Biochemist: The target is a CDI immunity protein domain-containing protein: MYIEKKLNFRQFIFDASRGLGCVVSEGLEYVLDNDIDDPNEFDNVTFIIGGHESSTLRPQKFVELMQVVSDSYIREYPRDKEFINQSMNMLKKRYQHFNCGE

The starting nanobody is: QVQLVESGGGSVQAGGSLRLSCAASGSVRSILLSGWYRQAPGKQRELVAAIFGRGRTNYADFVKGRFTISRDNAKNTVYLQMNSLKPEDTAVYYCKALIRLPYDPSNNYLYWGQGTQVTVSS

Structural biologist: All structures and effects here are computed by a prediction model, and none is confirmed by experiment.

Biochemist: Numbering each chain sequentially, what do the binder edits Arg29Phe and Phe52Ile do?

Structural biologist: Arg29 forms a salt bridge with target Glu41, while Phe52 rests against target Gly21, Cys22, Val23, Val31 and Asp35. Predicted affinity falls sharply. The mutant cannot be placed reliably; losing the charge, the broad ring or both may be responsible.

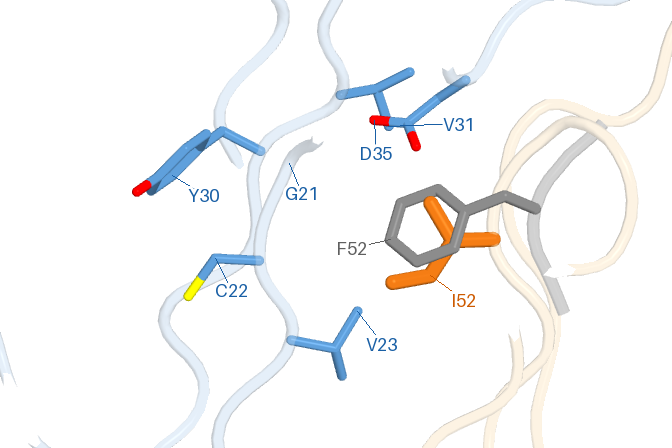
Phe52Ile with target Gly21, Cys22, Val23, Val31 and Asp35, showing the old side chain gray, the new orange and the target blue. Throughout, dashed lines are the polar contacts of just the one model drawn; the text counts only contacts that most of the models share.

Biochemist: What about Arg56His with Arg100Leu?

Structural biologist: Arg56 pairs with target Asp35 and contacts Leu20 and Gly21; Arg100 pairs with target Glu41 and Asp43. There is a large fall in predicted affinity, with no dependable binding geometry. Removing two positive charges probably suits this acidic surface poorly.

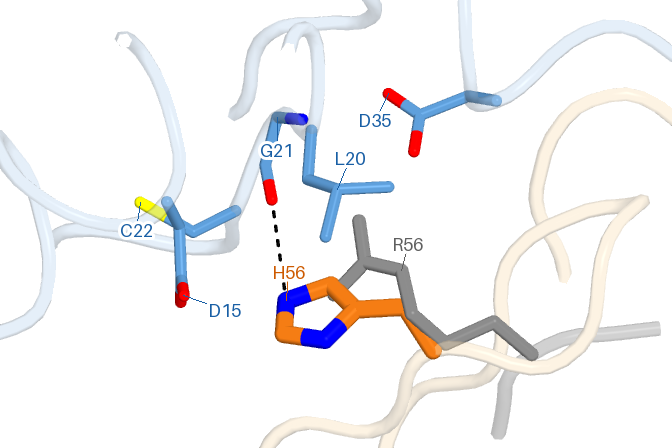
Arg56His near target Leu20, Gly21 and Asp35.

Biochemist: And Asn108Leu?

Structural biologist: Asn108 hydrogen-bonds to target Thr46 and, through its backbone, Ser54. Predicted affinity holds steady. Leucine lies against Thr46, perhaps replacing polar contact with packing, while binder Arg100 loses its bridge to target Asp43.

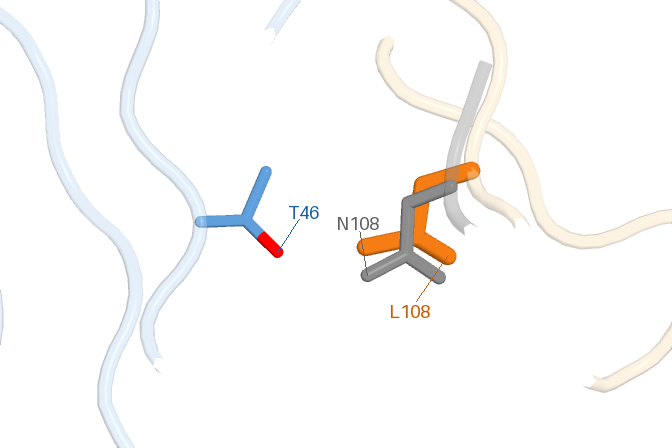
Asn108Leu beside target Thr46.

Biochemist: How do Leu32Pro and Asn58Leu fare?

Structural biologist: Leu32 touches target Val31 and Ile36, and Asn58 hydrogen-bonds to the backbone of target Val23. Predicted affinity is essentially unchanged. Proline keeps the Ile36 contact, leucine meets Val23, and binder Ser30 and Ser106 reach target Asp37 and Asp43, respectively. Gains and losses may cancel.

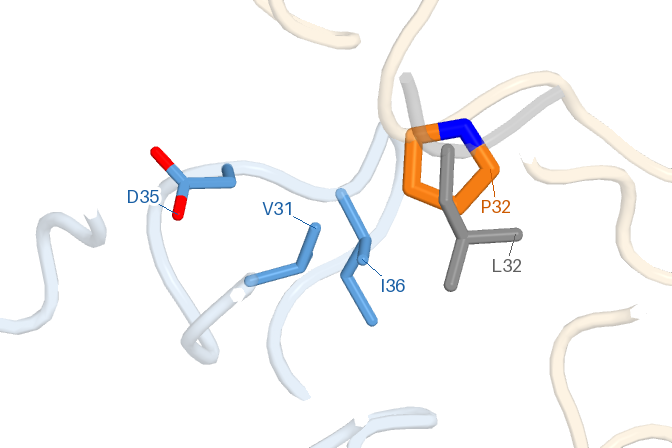
Leu32Pro with target Val31, Asp35 and Ile36.

Biochemist: What happens with Phe52Leu and Asn108Phe?

Structural biologist: Phe52 covers the patch around target Val23, and Asn108 bonds to target Thr46 and Ser54. Predicted affinity falls steeply. Leu52 reaches only target Val31 and Asp35, and Phe108 just grazes the asparagine's partners. Binder Leu33 and Leu47 also leave target Val23. Poorer coverage there is a plausible cause, though either edit could contribute.

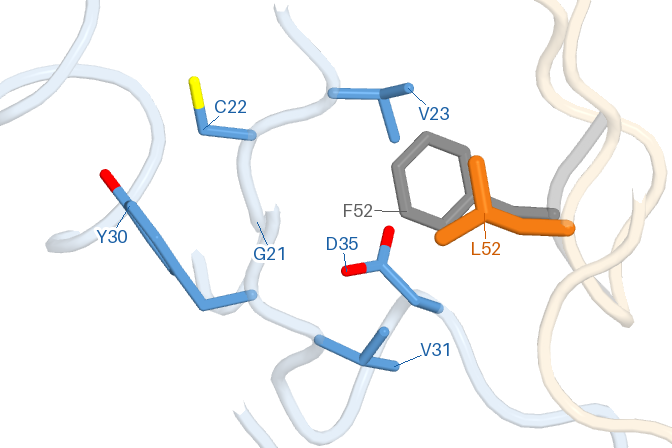
Phe52Leu among target Gly21, Cys22, Val23, Val31 and Asp35.

Biochemist: And Arg54Phe with Leu98Gly?

Structural biologist: Arg54 runs along target Asn34 to Asp37, making hydrogen bonds, while Leu98 sits on target Thr46 and Ile48. This pair brings a large fall in predicted affinity. No trustworthy arrangement emerges, so I can only infer a cost from lost polar bonding, lost packing or a floppier CDR3.

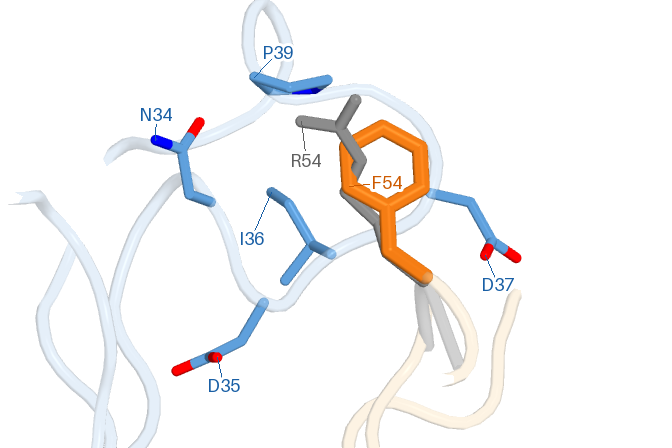
Arg54Phe alongside target Asn34, Asp35, Ile36 and Asp37.

Biochemist: What does Tyr103Ser do?

Structural biologist: Tyr103, in CDR3, has no persistent target contact. Predicted affinity stays level. Serine finds no partner either, which probably explains the tolerance.

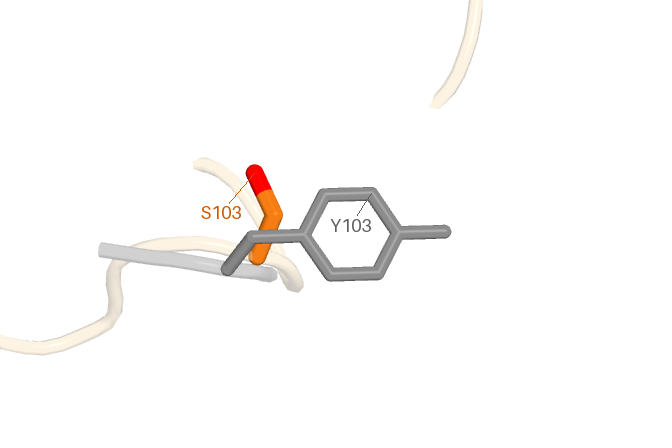
Tyr103Ser, with no target residue near enough to draw.

Biochemist: How about Leu33Tyr?

Structural biologist: Leu33, in CDR1, nestles against target Val23, Glu29 and Val31. Predicted affinity falls, so the starting design remains the reference. Tyrosine hydrogen-bonds to Glu29 and reaches target Ile48, but binder Phe52 loses target Cys22. The larger ring may disturb neighbouring packing.

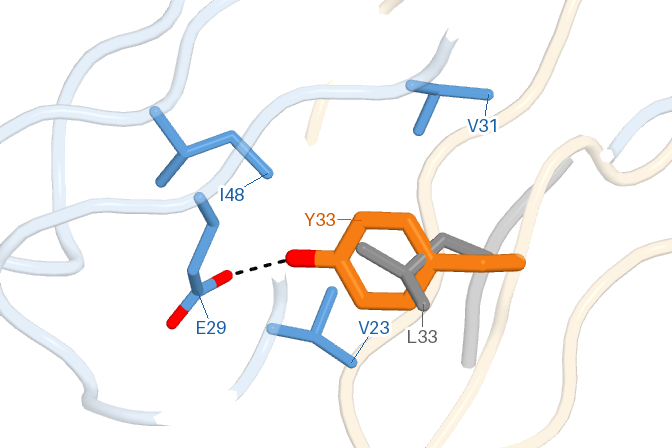
Leu33Tyr among target Val23, Glu29, Val31 and Ile48.

Biochemist: What follows from Lys96Tyr and Asn107Tyr?

Structural biologist: Both sit in CDR3, where Lys96 forms a salt bridge with target Glu29 and Asn107 has no regular partner. Predicted affinity rises, and this mutant becomes the reference. Tyr96 hydrogen-bonds to Glu29 and lies against it and target Ile48, whereas Tyr107 makes no lasting contact. Combining a polar bond with ring packing may help, although the edits are not separated.

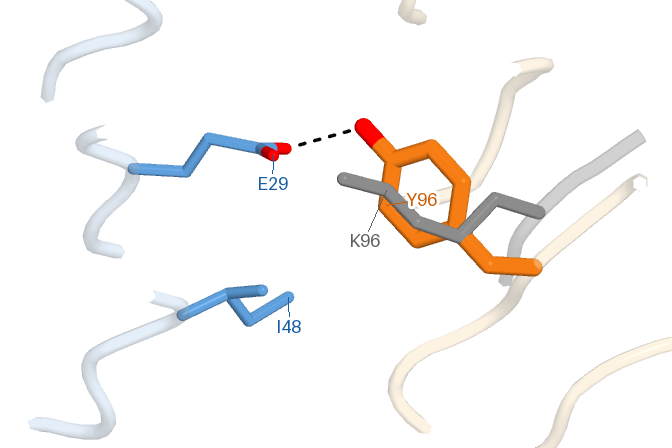
Lys96Tyr with target Glu29 and Ile48.

Biochemist: From there, what about Arg54Asn and Asn108Leu?

Structural biologist: Arg54 contacts target Asn34, Asp35 and Ile36; Asn108 bonds to target Thr46. Predicted affinity falls far below the reference. Asn54 bonds to the target backbone but loses Ile36, and Leu108 rests on Thr46. Since Asn108Leu alone is neutral in the starting design, the likelier cause is losing arginine's reach and charge beside an acidic stretch.

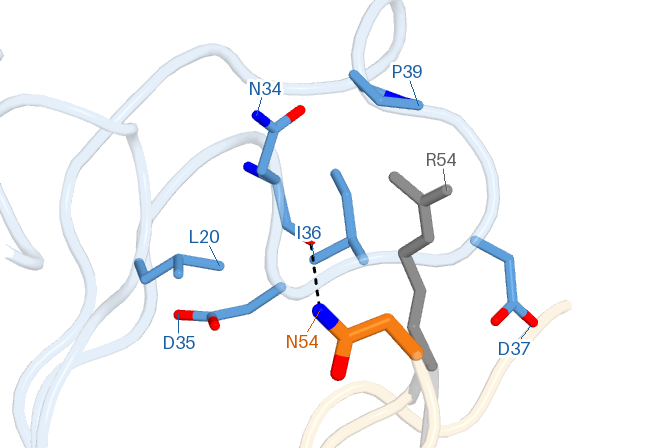
Arg54Asn near target Asn34, Asp35, Ile36 and Asp37.

Biochemist: And Ser106Gly?

Structural biologist: Ser106 hydrogen-bonds through its backbone to target Asn44. Predicted affinity hardly moves, and the edit is not kept. Glycine only brushes target Asp43 and Asn44, suggesting that the bond contributes little here.

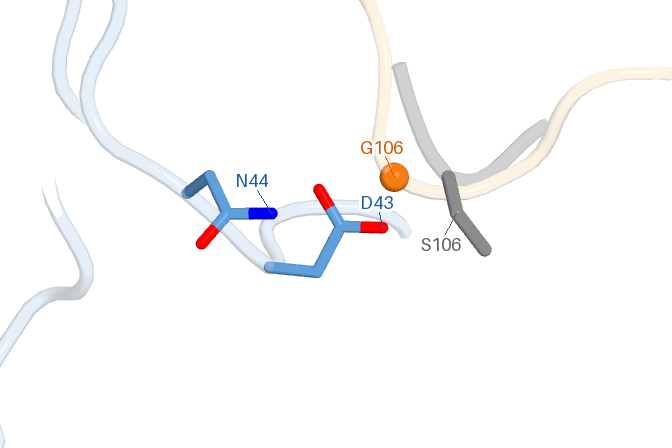
Ser106Gly beside target Asp43 and Asn44.

Biochemist: What do Leu33Trp and Leu98Tyr give?

Structural biologist: Leu33 touches target Val23, Glu29 and Val31, and Leu98 touches target Thr46. The fall in predicted affinity is large, and the mutant's placement is uncertain. Bulky rings may not fit against these strands, which agrees with the Leu33Tyr result.

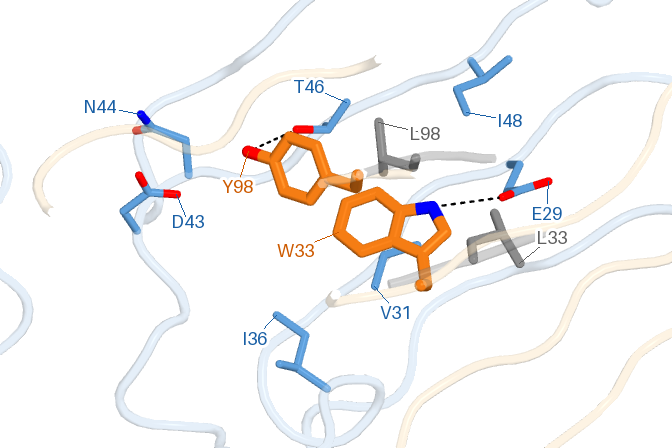
Leu33Trp and Leu98Tyr with target Glu29, Val31, Thr46 and Ile48.

Biochemist: How about Tyr96Lys with Tyr107Asp?

Structural biologist: Tyr96 engages target Glu29 and Ile48, while Tyr107 lacks a stable partner. Predicted affinity falls. Lysine restores the Glu29 salt bridge but misses Ile48, and binder Tyr37 loses target Gly51. That fits a useful ring at 96, but Asp107 could also be repelled by the acidic target.

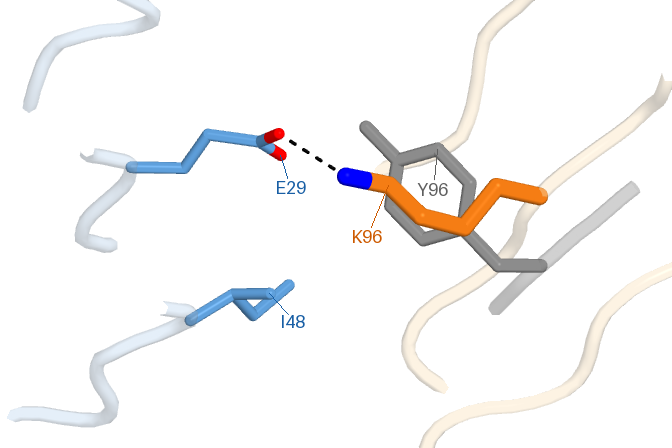
Tyr96Lys with target Glu29 and Ile48.

Biochemist: And Tyr59Phe with Tyr107Phe?

Structural biologist: Neither tyrosine consistently touches the target. Predicted affinity is about the same, so the reference stands. The phenylalanines make no lasting contacts either, and both hydroxyls appear dispensable.

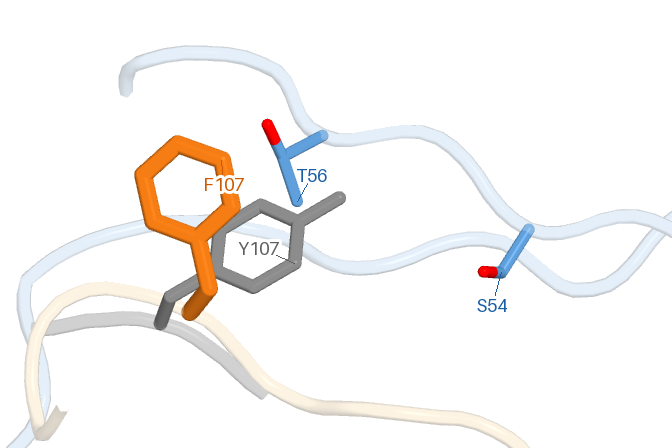
Tyr107Phe near target Ser54 and Thr56.

Biochemist: What does Leu32Ala do?

Structural biologist: Leu32, in CDR1, leans on target Val31 and Ile36. Predicted affinity rises, making this the reference. Alanine scarcely reaches the target, but binder Ser30 now meets target Asp37, binder Tyr37 packs against target Glu29, and binder Leu98 regains target Ile48. A small residue may let its neighbours settle closer. Proline shows no such benefit, but it is more rigid and comes with another edit.

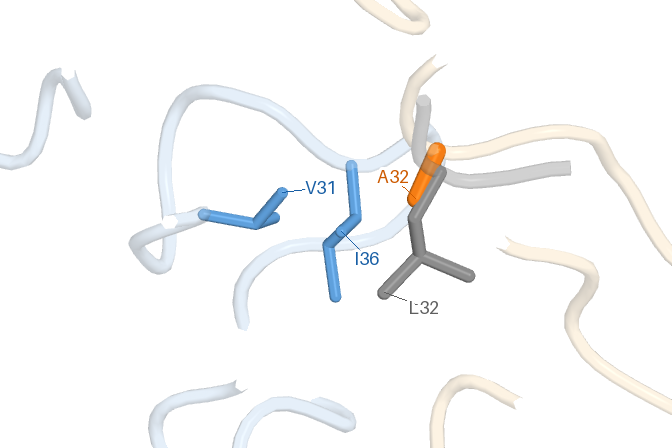
Leu32Ala beside target Val31 and Ile36.

Biochemist: What about Gly53Met with Ser106Gly?

Structural biologist: Gly53, in CDR2, shares a backbone hydrogen bond with target Asp35, while Ser106 now only skims target Glu41, Asp43 and Asn44. A rise in predicted affinity carries both edits into the reference. Met53 lies across target Ile36 and Asp37, the Gly106 backbone bonds to target Asn44, and binder Arg29 gains a bridge to target Asp37. Ser106Gly alone is neutral in an earlier reference, so methionine's packing is the likelier cause, though the edits may cooperate.

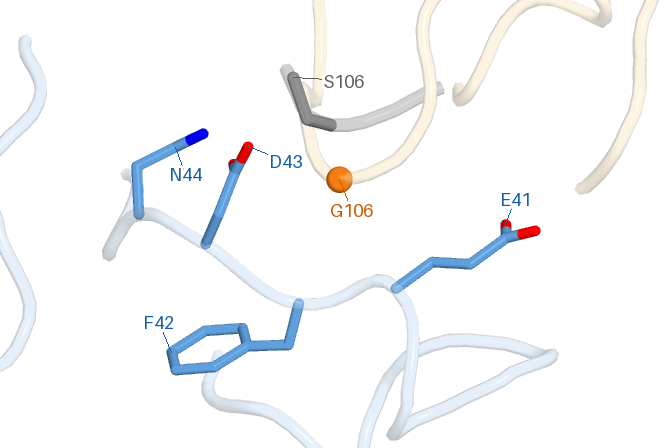
Ser106Gly with target Glu41, Phe42, Asp43 and Asn44.

Biochemist: Which design is best overall?

Structural biologist: The one carrying Leu32Ala, Gly53Met, Lys96Tyr, Ser106Gly and Asn107Tyr, with a confidently modelled interface and predicted affinity far above the start: QVQLVESGGGSVQAGGSLRLSCAASGSVRSIALSGWYRQAPGKQRELVAAIFMRGRTNYADFVKGRFTISRDNAKNTVYLQMNSLKPEDTAVYYCYALIRLPYDPGYNYLYWGQGTQVTVSS

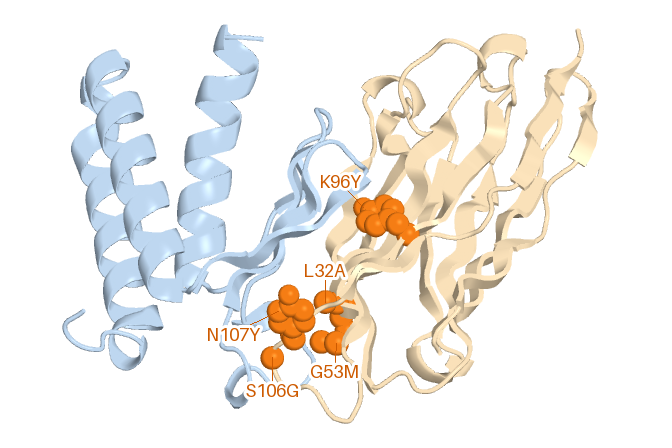
The final complex, with the target pale blue, the binder pale orange and the changed side chains as orange spheres.

Biochemist: What does this target want from a binder?

Structural biologist: The predictions favor a closely fitted hydrophobic centre bordered by positive charge. Binder Leu33 and Phe52 cover target Val23 and Val31, and binder Leu98 covers target Val31, Thr46 and Ile48. Binder Arg29, Arg56 and Arg100 pair with the acidic group of target Asp35, Asp37 and Glu41, while binder Arg54 bonds to the nearby target backbone.

They also favor a small alanine at binder position 32 and, less certainly because the edits come in pairs, tyrosine at 96 spanning target Glu29 and Ile48, and methionine at 53 over target Ile36 and Asp37. Binder positions 59, 103 and 106 tolerate the substitutions tried.

They disfavor large rings at binder position 33. Paired edits also argue against shrinking Phe52, replacing Leu98 with glycine or tyrosine, or giving up those four arginines.